The target is the SCP2 domain-containing protein of Noviherbaspirillum cavernae.

Target sequence: MASRHTEGNMDQDTIALQQWIQAQTGIKRNAPGLAGIAGRLLLQVNGMQVAVMQIDDGFLELTNDSSDADAVSNFLDVVSIVDFLTGTLNPAVAMLQGKMDANGDLYFTVKTLFGLQVGQPFDPVEFMRENGDA

Starting nanobody, numbered sequentially along its chain: QVQLVESGGGLVQAGDSLRLSCAASGLTGSIFLMGWFRQAPGREREFVASIFFSFGLTYGTDSVKGRFAISRDNAKNTMYLQMNSLKPEDTAVYYCAATVTYSDGTKKNYWGQGTQVTVSS

In silico complex, binder last:
């Protein structure tokens, strides 16, 4: 049997994430762990672009633009990217477990991935649509 | 082909120290990240600590914070885990893991065979 954890309502989870990210376009978030960092992080799930994160000195915005990026983070599945964004999955653990791959400028990659773990820019409740009535 | 070989495990008393090593060989790429995981009987494999080889940046799980220290020697492609103040709860097989980066930009993950650490009370 394939993994139950990753096989929950996968299509519905993927659609919900895509819709949620679409709605985040243009919204600036406070990301205190990213002070002094500027650049673009391309986020992918299984090789498909989900968002570009524009980082500017302690603030971030998610966009859907195709664009040049300083680094790329590719996640195995929706669960992995949500767990990463919400701070429940450490990026070093994710990479060692094969849940995430990161490429691009090394300094920017490391500072960004670990900086996102500070201050919880994405609250877990933003992704908890299923728990109310599922 | 890449091999990760753990060493330094054994049977010790509570309060003792051990130093684990993990040596990587057969590399045609460079080590990006290495880490230690452990698995006790009847439990899931859990993360212990990790280190980025270029920066030396480390991260360790809360249960070992202050007792375990991870380090590396870039020249030897070797990672270490210094385990102090060992407790029976630290009894597990300890696994080395590594992410290796290749010149074409790809990364691959590797696992060692594990080394047993047994801490008696």
């Amino acid at each position: 049997m394939a993994s139950r954890h990753t096989e929950g309502n996968m299509d519905q989870d993927t659609i919900a994430l895509q819709q949620w990210i679409q709605a985040q376009t243009g919204i600036k978030r406070n990301a205190p762990g990213l002070a002094g960092i500027a650049g673009r992080l391309l986020l992918q799930v299984n090789g498909m672009q989900v968002a570009v994160m524009q980082i500017d000195d302690g603030f971030l915005e998610l966009t859907n633009d195709s664009s040049d990026a300083d680094a790329v983070s590719n996640f195995l599945d929706v669960v992995s990217i949500v767990d990463f964004l919400t701070g429940t999955l450490n990026p070093a653990v994710a990479m060692l477990q094969g849940k995430m791959d990161a490429n691009g400028d090394l300094y920017f990659t490391v500072k960004t991935l670990f900086g996102l773990q500070v201050g919880q820019p994405f609250d877990p409740v933003e992704f908890m649509r299923e728990n109310g009535d599922a | 082909q890449v091999q990760l070989v753990e060493s330094g495990g054994g049977l010790v008393q509570a309060g003792d120290s051990l130093r684990l090593s993990c040596a990587a060989s057969g590399l045609t790429g460079s080590i990006f990240l290495m880490g230690w995981f452990r698995q006790a009987p009847g439990r899931e494999r859990e993360f212990v600590a990790s280190i980025f080889f270029s920066f030396g940046l480390t991260y360790g799980t809360d249960s070992v914070k202050g007792r375990f220290a991870i380090s590396r020697d870039n020249a030897k492609n070797t990672m270490y885990l210094q385990m102090n103040s060992l407790k029976p709860e630290d009894t597990a097989v300890y696994y080395c893991a590594a992410t290796v980066t290749y010149s074409d930009g790809t990364k691959k993950n590797y696992w060692g065979q594990g080394t047993q650490v047994t801490v008696s009370s």

All structures here, and all judgments of whether a change helps, harms or preserves binding, are computed rather than measured.

Does changing F to I at position 55 of the binder strengthen or weaken the predicted complex? It strengthens it. In CDR2, F55 lies against the target's helical residues L106 and V110, while I55 keeps only L106. Binder N109 also loses its hydrogen bond to the backbone of target M95. A compact, branched side chain may suit this nonpolar surface, but the contacts do not explain the gain. This variant becomes the template, the design on which further changes are made.

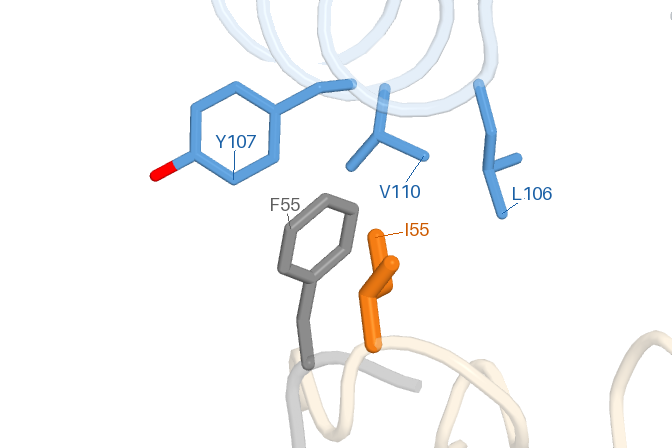
F to I at position 55, with the old side chain in gray, the new one in orange, and target L106, Y107 and V110 in blue. Throughout, dashed lines are the polar contacts of just the one model drawn; the text follows the consensus of the predictions, so the two can differ.

In predicted binding, is F to D at position 52 together with Y to G at position 59 an improvement or a regression? A regression, so the template stays. In CDR2, F52 covers target M95, V110 and F114, whereas D52 only grazes V110. G59 gives up the tyrosine's contacts with target N90 and F114. A charge beside a hydrophobic patch and the removal of a ring could each be costly, and this trial cannot separate them.

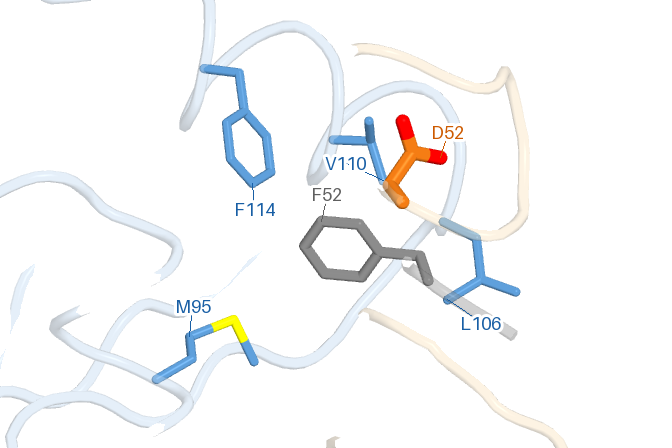
F to D at position 52, with target M95, L106, V110 and F114.

In what direction, if any, does F to Y at position 32 move predicted binding? It stays about level, and the change is not kept. Either ring at this CDR1 position rests on target L106, and the added hydroxyl finds no evident partner. The hydrogen bond from binder N109 to the backbone of target M95 returns, without a clear benefit.

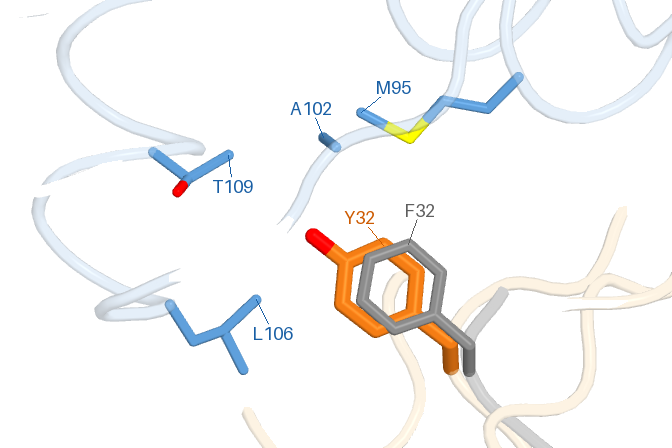
F to Y at position 32, with target M95, A102, L106 and T109.

Is L to F at position 57 expected to give a better, worse or equivalent binder? A better one, which becomes the template. In CDR2, L57 contacts target Y107 and V110, while F57 lies across V110 and F114, further along the same helical surface. The broader ring probably covers this hydrophobic patch more fully, with an aromatic partner in F114.

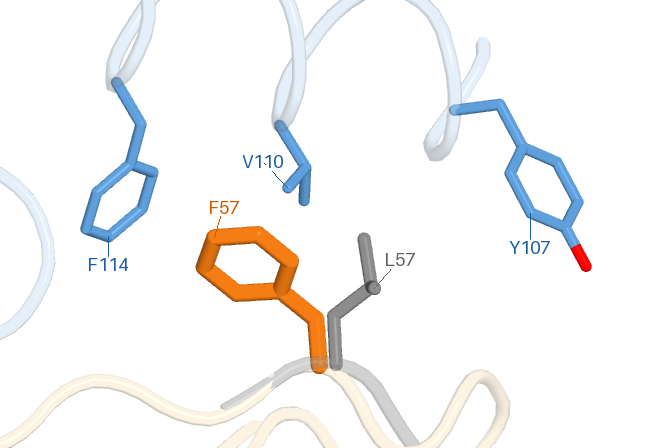
L to F at position 57, with target Y107, V110 and F114.

Do L to A at position 33 and K to P at position 107 strengthen or weaken the modelled complex? They weaken it greatly and are discarded. The variant cannot be placed reliably on the target, so its contacts are unknown. In the template, L33 of CDR1 nestles against target A92, M95 and L96. K107 of CDR3 forms a salt bridge with target D101 and hydrogen bonds to N103 and the A102 backbone. Alanine lacks leucine's reach, and proline has neither a charge nor a hydrogen bond donor, so either change could be responsible.

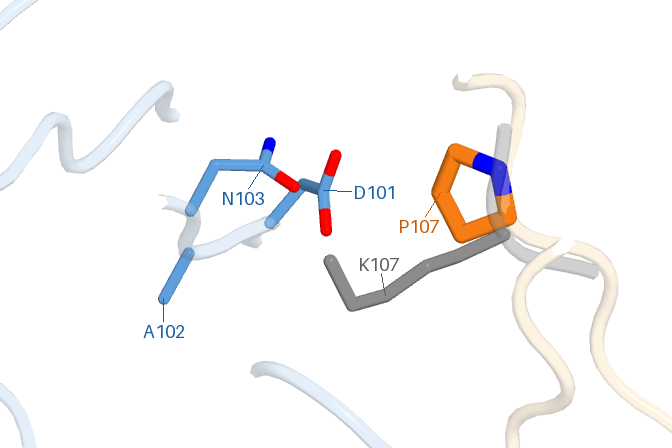
K to P at position 107, with the variant laid onto the template's pose beside target D101, A102 and N103.

Is the combination of I to F at position 55, F to G at position 57 and K to R at position 107 a predicted improvement or regression? A large regression, and the template stands. Binder I55 reaches target L106, Y107 and V110 in the template, while F55 meets only V110. G57 loses the ring's hold on target V110 and F114. R107 keeps the salt bridge to target D101 and the bond to the A102 backbone, but loses the bond to N103. Earlier trials make the thinner CDR2 packing a likely contributor, though the arginine's share is unknown.

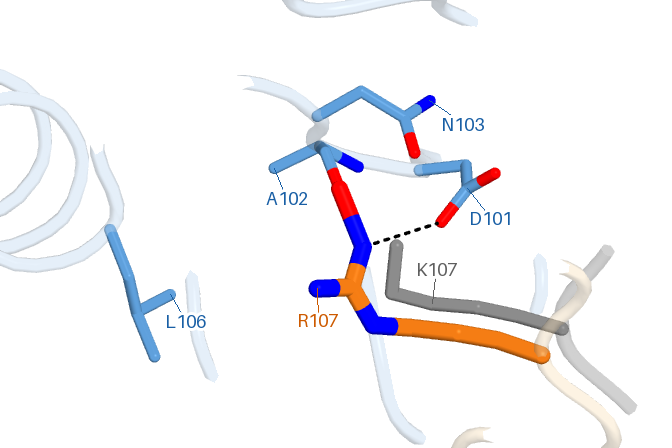
K to R at position 107, with target D101, A102, N103 and L106.

Which way, if any, does N to H at position 109 shift computed binding? Neither way to any clear degree, so the template keeps N109. That CDR3 residue only skims target M95, L96, Q97 and G98, whereas H109 hydrogen bonds to the M95 backbone and leans on G98. Asparagine makes the same bond in some other models, so histidine may offer little that is new.

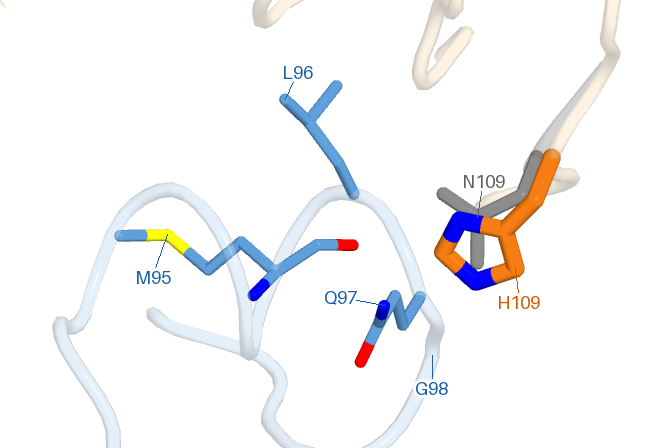
N to H at position 109, with target M95, L96, Q97 and G98.

Consider F to Y at position 32, F to W at position 53 and T to V at position 99: is the predicted binder better, worse or equivalent? Better, and all three changes enter the template. Y32 stays on target L106, and neither ring at position 53 in CDR2 has a lasting target contact. In CDR3, V99 settles against target M95 and L96, which T99 only brushes. Binder F52 gains target A92, and N109 bonds to the backbones of M95 and L96, although binder K107 loses its salt bridge. Exchanging threonine's hydroxyl for a methyl beside nonpolar residues is a plausible cause, but no variant isolates it.

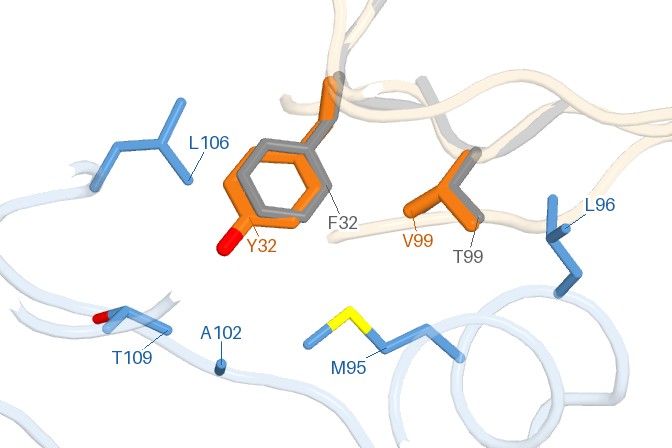
F to Y at position 32 and T to V at position 99, with target M95, L96, A102, L106 and T109.

Does F to L at position 52 strengthen or weaken the predicted complex? It weakens it, and F52 stays. The ring spans target A92, M95, V110 and F114, while leucine makes only glancing contact with L106 and V110. Binder I55 also slips off V110. Binder Y32 gains target M95 and K107 recovers its salt bridge, but these apparently do not make up for leucine's looser fit.

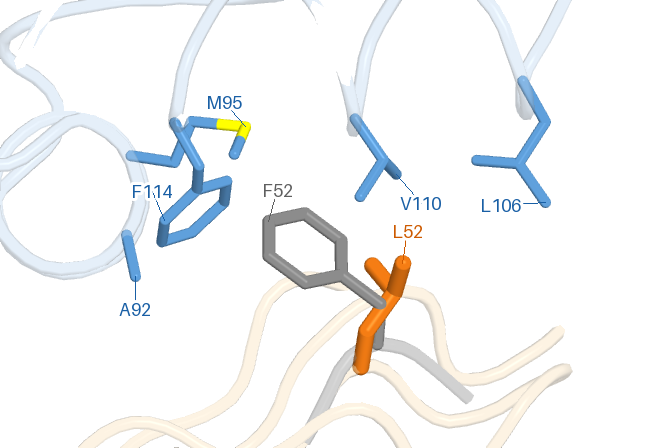
F to L at position 52, with target A92, M95, L106, V110 and F114.

For modelled binding, is F to L at position 57 with G to S at position 105 an improvement or a regression? A regression, so neither is kept. L57 holds target V110 but lets go of F114, while position 105 in CDR3 just grazes target N103 with either residue. Elsewhere, binder F52 loses target A92, and binder F37 and A97 gain target V93 and L96, respectively. The missing ring is the likelier cause, given the earlier trial at position 57.

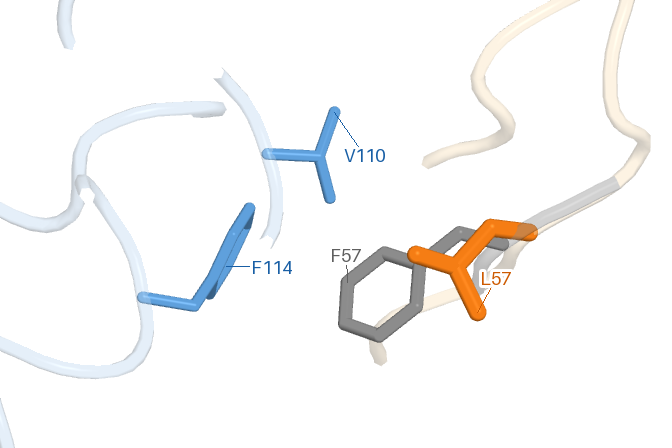
F to L at position 57, with target V110 and F114.

In what direction, if any, do Y to I at position 32, S to I at position 54 and Y to M at position 59 move predicted binding? Sharply downward, leaving the template as it is. I32 gives up target L106 and hardly reaches M95. In CDR2, I54 loses serine's faint contact with L106, and neighboring I55 comes away from it too. M59 preserves the contacts with target N90 and F114. Uncovering L106 may explain the drop, but no single change can be blamed.

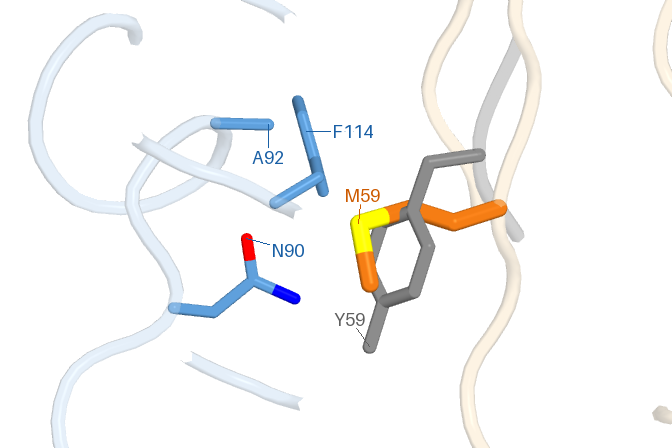
Y to M at position 59, with target N90, A92 and F114.

Take F to L at position 57 on its own: is the binder expected to be better, worse or equivalent? Worse, so F57 remains. Leucine again keeps target V110 and loses F114, and the return of the salt bridge between binder K107 and target D101 does not compensate. This change is thus harmful even without serine at position 105, which supports the idea that reaching F114 matters.

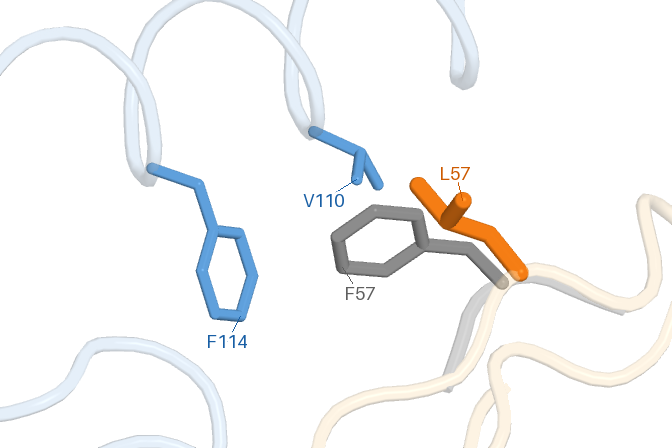
F to L at position 57, beside target V110 and F114.

Do Y to D at position 59 and T to E at position 101 strengthen or weaken the computed complex? They strengthen it, and both join the template. D59 makes a hydrogen bond to N90, in a target loop where tyrosine simply rested, and still contacts F114. In CDR3, T101 has no stable target contact, while E101 lightly meets target N103. Binder K107 also regains its salt bridge with target D101. Better polar pairing may account for the gain, though neither change is tested alone.

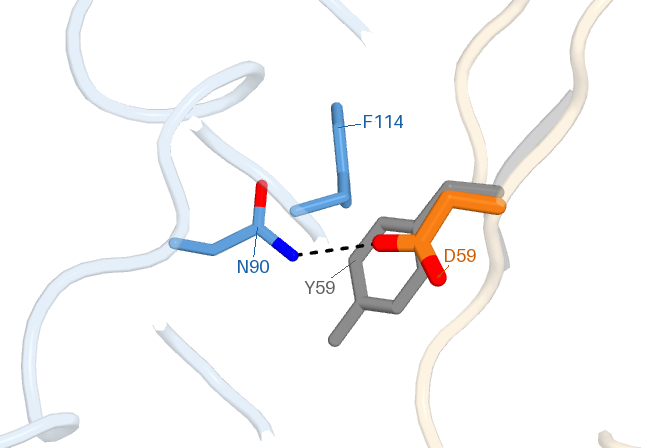
Y to D at position 59, with target N90 and F114.

Is F to V at position 52 an improvement or a regression in predicted binding? Neither; it performs about on par, and the template keeps F52. Of the ring's target partners A92, M95, V110 and F114, valine retains only V110. Binder A97 gains target L96, while binder I55 loses target L106. The contacts do not explain why valine is tolerated when leucine, in an earlier template, is not, but a ring is evidently not essential here.

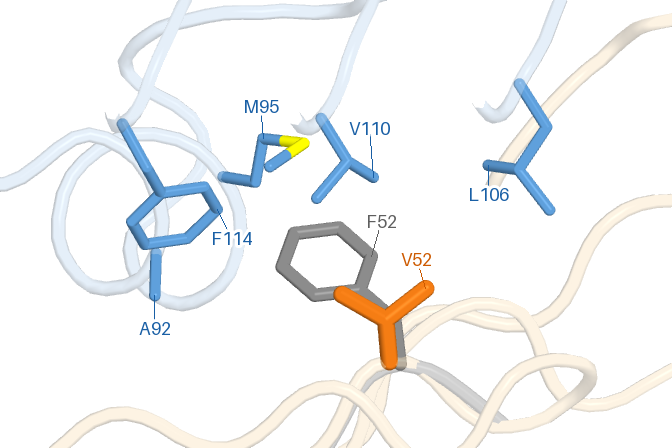
F to V at position 52, with target A92, M95, L106, V110 and F114.

Which way, if any, do G to L at position 35, D to E at position 59 and A to G at position 97 move modelled binding? Downward, and none is kept. In CDR1, L35 reaches target A92, V93 and L96, where glycine only skirts L96. Position 97 in CDR3 stays marginally in touch with L96, and the longer E59 keeps target F114 but loses the bond to N90. Binder N109 and W111 gain L96, but binder L33, F37 and V99 lose target L96, Q97 and M95, respectively. Displaced neighbors, the lost bond or glycine's flexibility could each contribute.

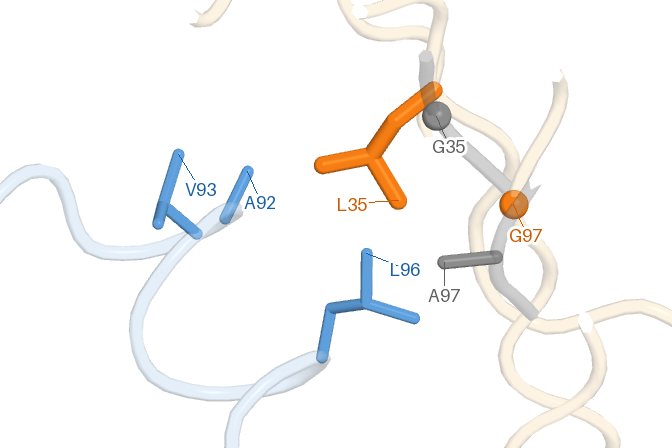
G to L at position 35 and A to G at position 97, with target A92, V93 and L96.

Evaluate A to F at position 97: is the predicted binder better, worse or equivalent? Worse, so the template keeps A97. The ring presses on target L96, which alanine scarcely reaches. Binder N109 and W111 also gain L96, and Y32 gains target M95. However, binder L33 loses M95 and L96, and framework F37 loses target Q97. Added bulk around L96 seems to displace packing that already fits well.

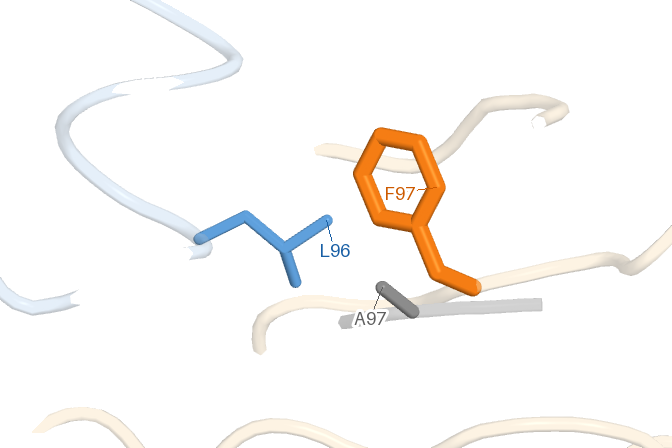
A to F at position 97, with target L96.

The best design is the last template, which is predicted to bind far better than the start and has a confidently modelled interface. It carries Y32, W53, I55, F57, D59, V99 and E101.

Final sequence: QVQLVESGGGLVQAGDSLRLSCAASGLTGSIYLMGWFRQAPGREREFVASIFWSIGFTDGTDSVKGRFAISRDNAKNTMYLQMNSLKPEDTAVYYCAAVVEYSDGTKKNYWGQGTQVTVSS

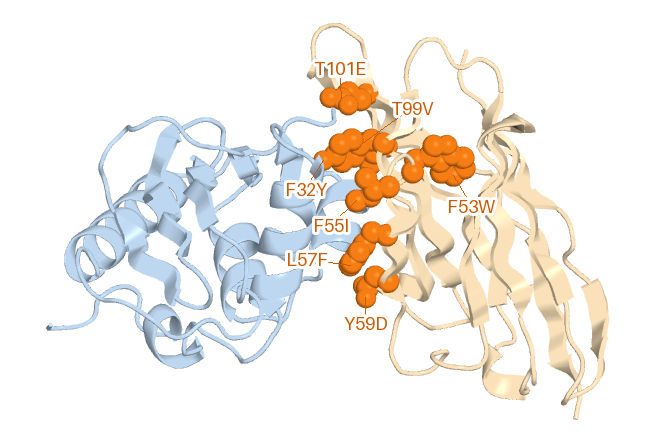
The whole final complex, with the target in pale blue, the binder in pale orange and the side chains that differ from the start as orange spheres.

The predictions favor a binder that covers the target's hydrophobic helical surfaces with closely fitting side chains. Over target L106, V110 and F114, the clearest preferences are isoleucine over phenylalanine at binder position 55 and phenylalanine over leucine at 57. Position 32 accepts phenylalanine or tyrosine, and 52 accepts phenylalanine or valine but fares worse with leucine. Around target A92, V93, M95 and L96, the modelled interface rests on nonpolar L33 and V99 and the framework rings F37 and F47, with small residues at binder positions 35 and 97.

The favored polar arrangement has binder D59 bonded to target N90, binder K107 engaging the target strand from D101 to N103, and asparagine or histidine at binder position 109 meeting the backbone of target M95. Support for L33, G35, D59, V99 and K107 comes from contacts and combined changes, so it is less direct. The predictions argue against crowding target L96, uncovering target L106, shrinking binder F57, or stripping the side chains of binder L33 and K107 together.